# Tuning a minibinder against ribosomal protein L30P

The target is ribosomal protein L30P (RP-L30, rpmD) from Nitrososphaerota, and the starting design is a helical minibinder of 90 residues. Every structure and binding effect here comes from computation, not experiment.

Target sequence: MMSAFIVVNLRGTINQNSSVKTTLAHLHLESRFRATIIPDTPISKGMLQTVKNHVAWTNADSSIIESLITTRGEKSNSIKYDANLAKEDGYTNITDLAKALSEAKINLSSISNLKPSFRLSPPKGGFRKSTRRMYAQGGTLGYNPDLPKLISNMI

Starting design: MEKILEKVVEIIMRVIKEAKEEGWSGDEAGNVAQYLVWQLLNKEKVKDRDLRDGIMDVAYYIVANAELVEGMSSEELLKYFIKLLKEYLQ

Structure prediction before any mutation:
Amino acid sequence: MMSAFIVVNLRGTINQNSSVKTTLAHLHLESRFRATIIPDTPISKGMLQTVKNHVAWTNADSSIIESLITTRGEKSNSIKYDANLAKEDGYTNITDLAKALSEAKINLSSISNLKPSFRLSPPKGGFRKSTRRMYAQGGTLGYNPDLPKLISNMI
Amino acid sequence: MEKILEKVVEIIMRVIKEAKEEGWSGDEAGNVAQYLVWQLLNKEKVKDRDLRDGIMDVAYYIVANAELVEGMSSEELLKYFIKLLKEYLQ
């Protein structure tokens, strides 16, 4: 029915106004380099506008979602998400779960055994563009079609 | 932990100095500092993930906004760092 966004916090939360902090918390993006997946809906777009100077987002296809779950997915801090947990959550494998997420058939927060955000590392090779400027102005923030390449250097 | 945070402050001070000398933007300097702190935390085997996030985010923030700490001694900067870290972890 709908598509999804992948969203990454690139700026953090220190000394941010309360509406930004509240929205980032709702998105489970309370630290720099946290990532999540949300449906492409008017409500989601409203939240993204509130935090647009802190996050980057793009359309999420199933391949990048599968990579995120495979490399960074966790049930808890000590337990990596795997195919057996995907079966417990009602999916044949991680590939099928990633497809359902990409089509917004399920919300990330509804998946019992999967934490609703991913903890990423600083990108290999660093940032080539500013993390304080919008993508349209030569930075990284906001709608950013190059975000999947950046994420691939953070997993 | 205090010894690890002293090393973080040393990284912060070194990167601020290098950024001035090399003409880096605050964002560039902050990202360099955060990467070096990430490496330090790995080397020191700091495993508490909320603590790691806080240390990295505070380090980025201070270096990216270096004017806030201009003129501080390392001891003053350590106190300021700990203050921000405590606020972050609440």

The binder sits mainly on its second and third helices, against a face of the target made largely of loops and rich in arginine. From helix 2, Asp27, Asn31 and Gln34 make hydrogen bonds to the target's Thr131 or Arg32, while Tyr35 and Trp38 rest on its Pro122. Helix 3 runs from the target's Arg119, past Arg32, to Ile14 and Asn15. The binder's Tyr88, in helix 4, also reaches that Ile14.

Each step tests a mutation against the baseline, the best design so far.

## Step 1: Asn65Phe

Problem: Is Asn65Phe predicted to make the binder less effective at binding the target?

Solution: Yes, less effective. Asn65, in a binder loop, only grazes the target's Arg132. Phenylalanine packs against that arginine, and the binder's Met56 gains contact with the target's Phe33. The added contacts do not explain the decline, though a greasy ring may be a poor fit for this polar edge.

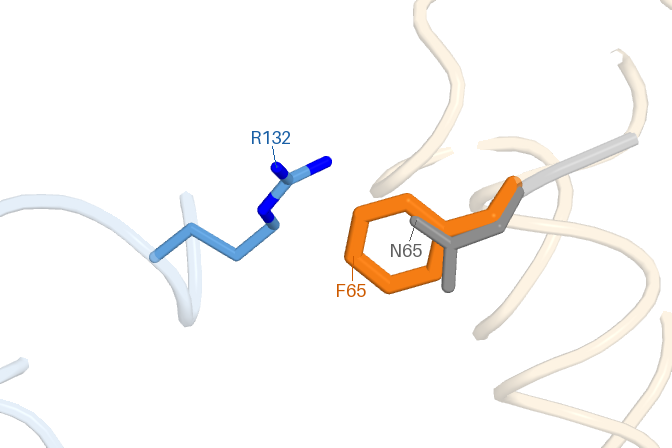
Asn65Phe beside the target's Arg132, with the old side chain in gray, the new one in orange and the target in blue. Each close-up shows one of several predicted models, with close polar atoms joined by dashes; the text counts only contacts that most of the models share.

## Step 2: Asp57Asn

Problem: How does Asp57Asn affect the computed thermodynamic favourability of binding?

Solution: It drops sharply. Asp57, in helix 3, packs against the target's Arg32 and hydrogen-bonds to its backbone. With asparagine, no reliable bound arrangement emerges. The two side chains are almost the same size, which suggests that the negative charge matters on this basic surface.

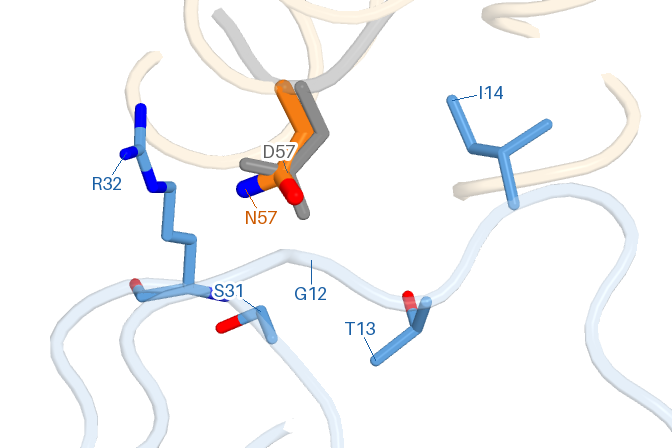
Asp57Asn with the target's Ile14, Ser31 and Arg32.

## Step 3: Val58Tyr

Problem: Does Val58Tyr reduce the binder's predicted affinity?

Solution: Yes, greatly. Val58, in helix 3, makes a compact hydrophobic contact with the target's Ile14. The tyrosine variant has no convincing placement on the target, perhaps because the ring needs more room than this spot offers.

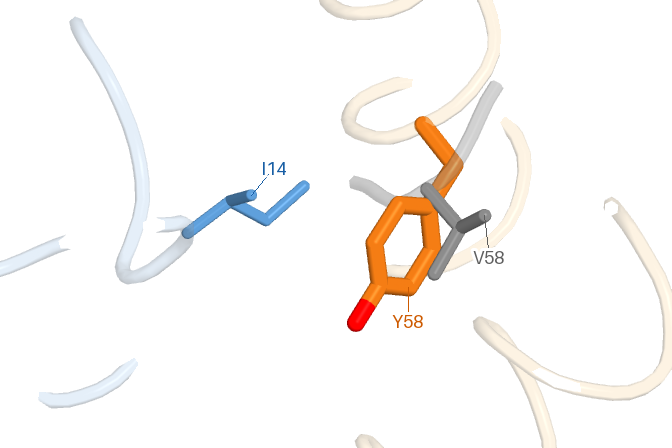
Val58Tyr next to the target's Ile14.

## Step 4: Asp27Phe

Problem: Should we expect Asp27Phe to be a downgrade from the baseline?

Solution: Yes, a large one. Asp27, in helix 2, hydrogen-bonds to both the backbone and side chain of the target's Thr131 and lies against Arg132. Phenylalanine offers neither a charge nor a comparable hydrogen-bond acceptor, a likely reason the modelled complex becomes uncertain.

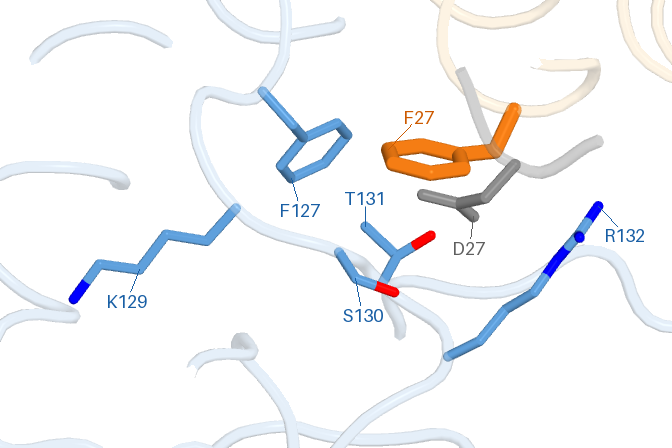
Asp27Phe with the target's Phe127, Thr131 and Arg132.

## Step 5: Arg49Tyr

Problem: Does Arg49Tyr leave the binder less effective in the prediction?

Solution: No, it is about equally effective. Arg49, in helix 3, forms a salt bridge with the target's Glu74 and a hydrogen bond to the backbone of Asn77, but it also puts positive charge near the target's Arg119. Tyrosine keeps only the packing on Asn77 and Arg119. The lost attractions and the relieved repulsion may roughly cancel.

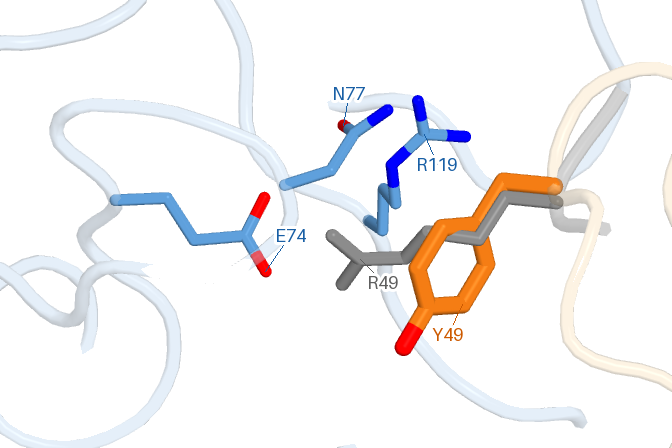
Arg49Tyr among the target's Glu74, Asn77 and Arg119.

## Step 6: Asn31Thr

Problem: What does Asn31Thr do to the predicted favourability of binding?

Solution: It lowers it steeply. The binder's Asn31, in helix 2, hydrogen-bonds to the target's Arg32 and packs on Phe127. With threonine, the binder's position can no longer be trusted. Threonine is polar too, but it is shorter and branched, and probably cannot reach where the amide does.

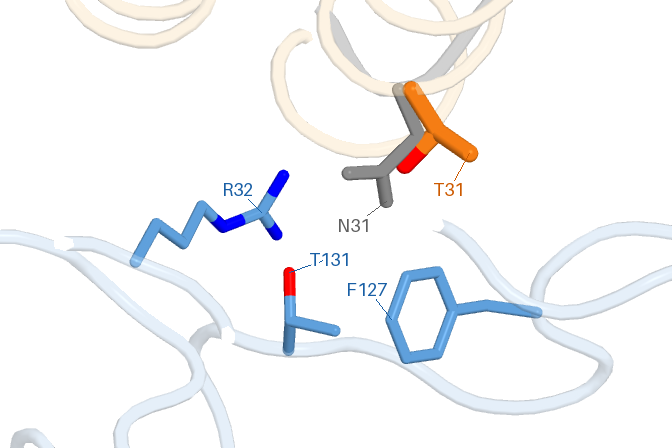
Asn31Thr, overlaid on the baseline pose, with the target's Arg32, Phe127 and Thr131.

## Step 7: Asp27His

Problem: Is Asp27His expected to reduce affinity for the target?

Solution: Yes, by a wide margin. No dependable complex appears once histidine replaces the aspartate that holds the target's Thr131. Histidine can form hydrogen bonds, so polarity alone seems insufficient. Taken with Asp27Phe, this points to a need for a small, negative side chain beside the target's Arg132.

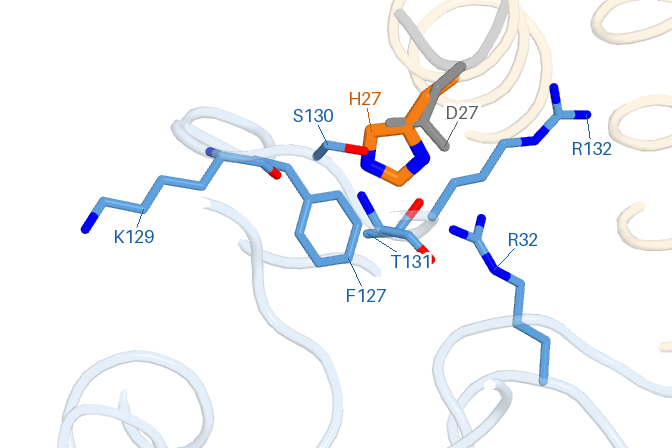
Asp27His, placed on the baseline pose, with the target's Phe127, Thr131 and Arg132.

## Step 8: Asp57Arg

Problem: Does the Asp57Arg variant count as a predicted downgrade?

Solution: Yes, a severe one. The carboxylate that bonds to the backbone of the target's Arg32 gives way to a long, positive side chain, and the binding mode becomes unclear. Repulsion and crowding are plausible, but the asparagine result suggests that losing the carboxylate is costly enough.

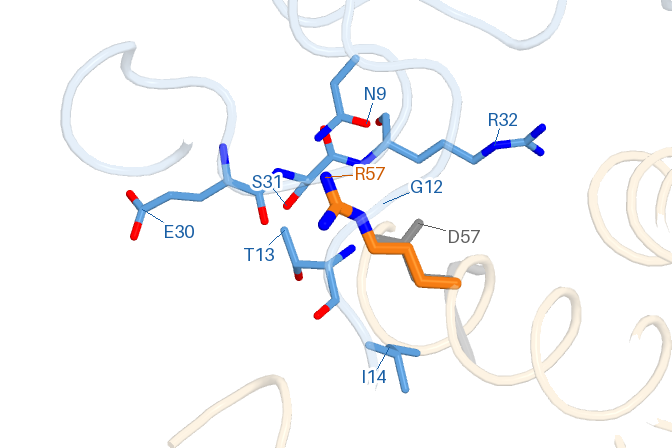
Asp57Arg, overlaid on the baseline pose, with the target's Ile14, Glu30, Ser31 and Arg32.

## Step 9: Tyr61Met

Problem: Is the binder expected to be less effective with Tyr61Met?

Solution: Yes, much less. Tyr61, in helix 3, lies against the target's Ile14 and Asn15 and hydrogen-bonds to the latter. The methionine variant finds no well-supported placement. It stays hydrophobic but lacks the flat ring and the hydroxyl, and either could be what is missed.

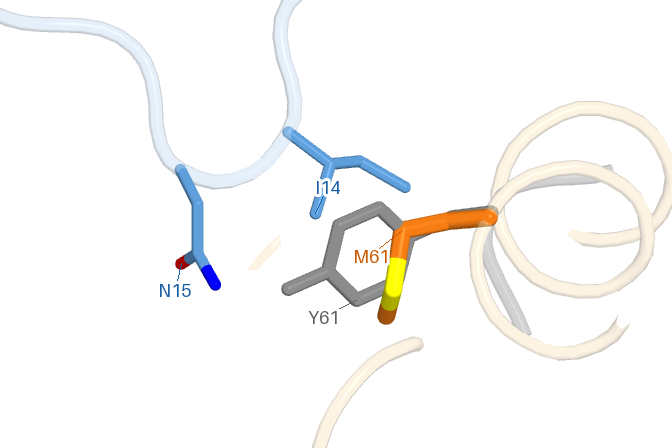
Tyr61Met, placed on the baseline pose, beside the target's Ile14 and Asn15.

## Step 10: Asp57Ala

Problem: How does the modelled favourability of binding respond to Asp57Ala?

Solution: It falls a long way. Alanine's methyl group cannot bond to the backbone of the target's Arg32, and again the complex is poorly defined. Since small, similar-sized and large replacements all fare badly, the missing carboxylate is the likeliest common cause.

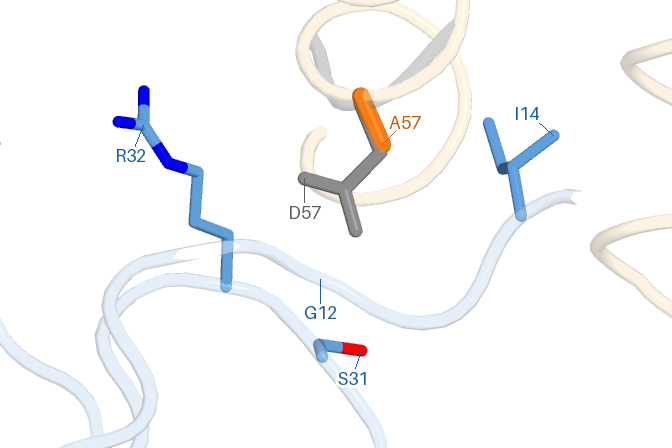
Asp57Ala, overlaid on the baseline pose, with the target's Gly12, Ile14, Ser31 and Arg32.

## Step 11: Tyr88Phe

Problem: Does Tyr88Phe lower the computed affinity?

Solution: No, it raises it greatly. Tyr88, in helix 4, packs on the target's Ile14, but its hydroxyl makes no hydrogen bond to the target. Phenylalanine keeps that packing and also touches the target's Ser31. Removing the hydroxyl may let the ring settle closer and avoid the cost of burying an unpaired polar group. Tyr88Phe joins the baseline.

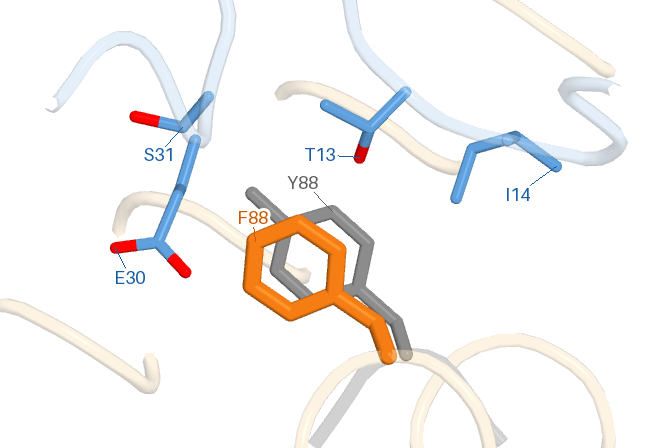
Tyr88Phe with the target's Thr13, Ile14, Glu30 and Ser31.

## Step 12: Tyr60Asn

Problem: Is Tyr60Asn a downgrade, according to the prediction?

Solution: Yes, a major one. In the current baseline, Tyr60 of helix 3 packs on the target's Arg32 and hydrogen-bonds to Arg132. Asparagine leaves the binder without a credible docking position. Aromatic rings pair well with arginine, and a short amide probably provides neither the surface nor the reach.

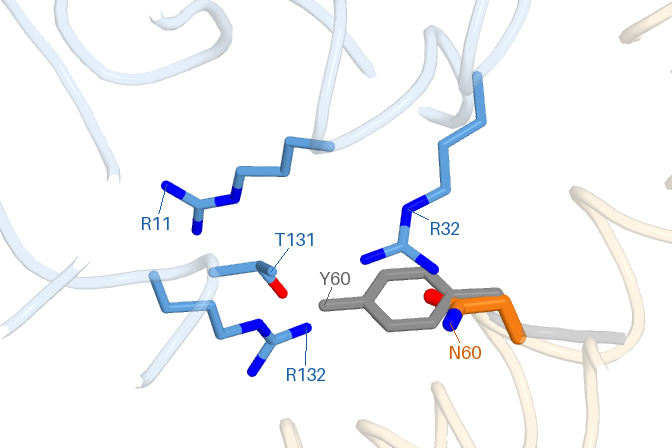
Tyr60Asn, placed on the baseline pose, with the target's Arg11, Arg32 and Arg132.

## Step 13: Arg49Leu

Problem: Does Arg49Leu make the modelled binder less effective?

Solution: No, more effective. Leucine keeps the packing on the target's Asn77 and Arg119, while shedding arginine's bonds to Glu74 and Asn77 and its like charge near Arg119. The binder's Asp50 gains a hydrogen bond to Asn77, although its Asp53 and Asn65 lose theirs to the target's Ser31 and Arg132, respectively.

Tyrosine also removed the charge and only broke even, so relieved repulsion is unlikely to be the whole story. The smaller leucine may fit better and leave room for Asp50. Arg49Leu is carried forward alongside Tyr88Phe.

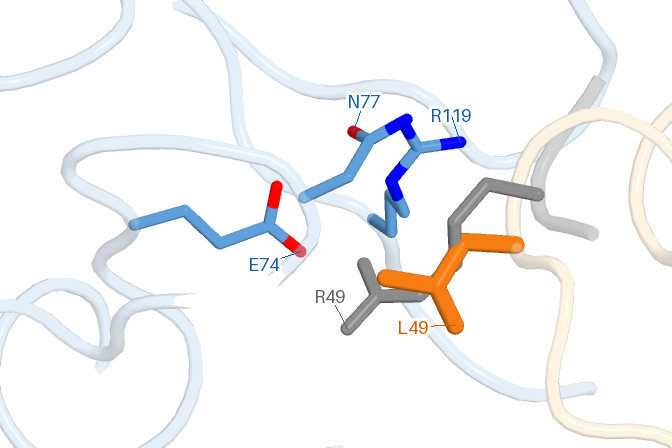
Arg49Leu among the target's Glu74, Asn77 and Arg119.

## Step 14: Phe88Leu

Problem: Which way does Phe88Leu move the predicted favourability of binding?

Solution: It moves it down. In this baseline, the binder's Phe88 rests on the target's Ser31. Leucine touches Ile14 instead, and the binder's Met56 loses contact with the target's Pro122. Given the earlier tyrosine result, this spot seems to prefer a full aromatic ring without a polar tip.

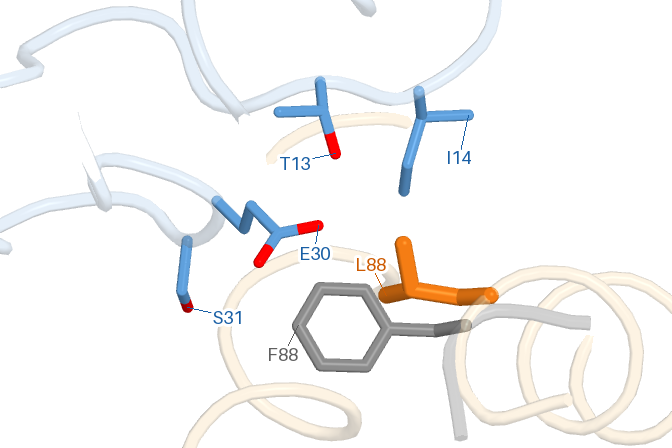
Phe88Leu with the target's Thr13, Ile14, Glu30 and Ser31.

## Step 15: Ile4Val

Problem: Is Ile4Val predicted to reduce affinity?

Solution: No, it leaves it about where it was. Position 4 is in helix 1, where neither isoleucine nor valine makes a lasting contact with the target. Trimming a methyl group here seems to matter little, and the baseline keeps Ile4.

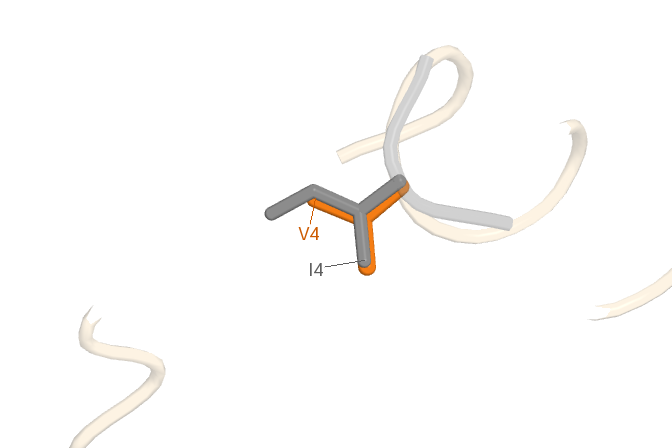
Ile4Val, with no target residue near enough to draw.

## Step 16: Gln34His

Problem: Should Gln34His be considered a computed downgrade from the baseline?

Solution: No, an upgrade. The binder's Gln34, in helix 2, hydrogen-bonds to the target's Arg32 and packs on Phe33. Histidine does both and also packs against Arg32, so its ring probably adds useful surface without sacrificing the bond. The binder's Met56 loses contact with the target's Pro122 here too, suggesting that this contact is dispensable. Gln34His joins Arg49Leu/Tyr88Phe in the baseline.

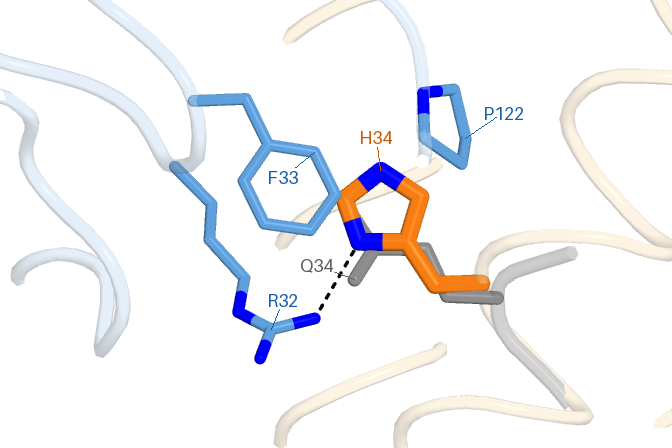
Gln34His with the target's Arg32, Phe33 and Pro122.

## Step 17: Tyr60Gln

Problem: Is Tyr60Gln predicted to render the binder less effective?

Solution: Yes, far less. Tyr60 now packs on the target's Arg32 without a bond to Arg132, yet swapping it for glutamine still leaves the complex in doubt. Glutamine reaches further than asparagine and also fares badly, which suggests that the ring itself is important.

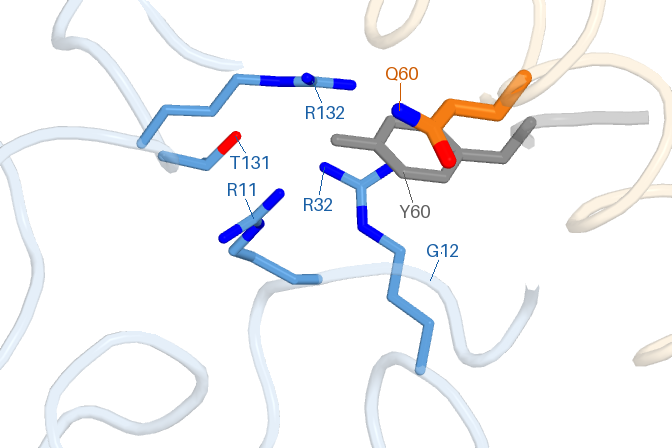
Tyr60Gln, overlaid on the baseline pose, with the target's Arg11, Arg32 and Arg132.

## Step 18: Tyr61Lys

Problem: How does Tyr61Lys affect the expected favourability of binding?

Solution: It cuts it sharply. Tyrosine packs on the target's Ile14 and Asn15 and bonds to Asn15, whereas the lysine variant has no clear bound position. Lysine can donate hydrogen bonds but, like methionine, is a flexible chain. Both results suggest a need for a rigid ring, perhaps with its hydroxyl.

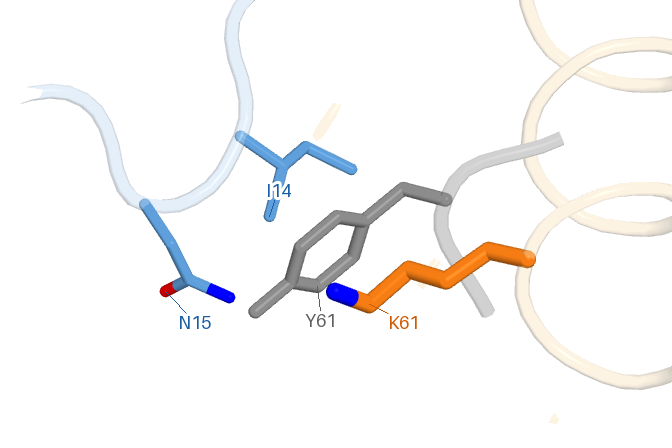
Tyr61Lys, placed on the baseline pose, beside the target's Ile14 and Asn15.

## The best design

The best design is Gln34His/Arg49Leu/Tyr88Phe. It is predicted to bind far better than the starting design, and its interface is modelled with confidence.

Final sequence: MEKILEKVVEIIMRVIKEAKEEGWSGDEAGNVAHYLVWQLLNKEKVKDLDLRDGIMDVAYYIVANAELVEGMSSEELLKYFIKLLKEFLQ

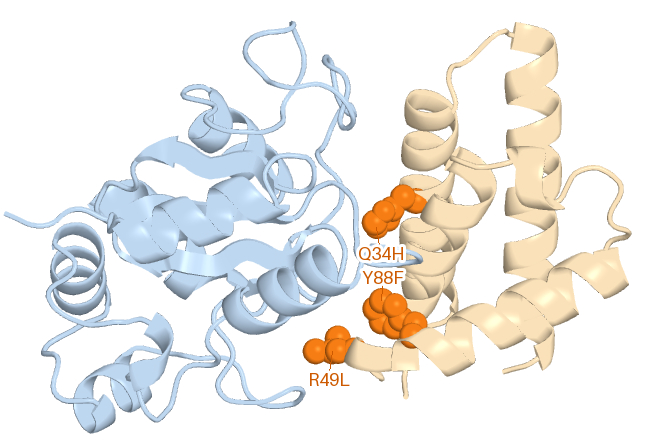
The whole final complex, with the target in pale blue, the binder in pale orange and the side chains changed by Gln34His/Arg49Leu/Tyr88Phe as orange spheres.

## What this target wants from a binder

The predictions favor a binder that surrounds the target's Arg32, with aspartate at binder position 57 bonding to its backbone, Asn31 and His34 adding hydrogen bonds, and Tyr60 laying a ring against it. They also favor aspartate at position 27 to hold the target's Thr131.

Around the target's Ile14, they favor a compact valine at binder position 58, phenylalanine at 88, and a tyrosine at 61 that also bonds to the target's Asn15. Near the target's Arg119, leucine is preferred at binder position 49, beside the salt bridges made by Asp50 and Asp53. Those two aspartates are untested, as are the binder's Tyr35 and Trp38, which cover the target's Pro122.

The predictions argue against removing the binder's carboxylates at 27 or 57, shortening Asn31, trading the rings at 60, 61 or 88 for non-aromatic side chains, and adding bulky rings at 58 or 65. The favored mutations keep packing in place while dropping an unpaired hydroxyl, replacing an arginine near a like charge with a compact hydrophobe, or adding a ring that preserves a hydrogen bond.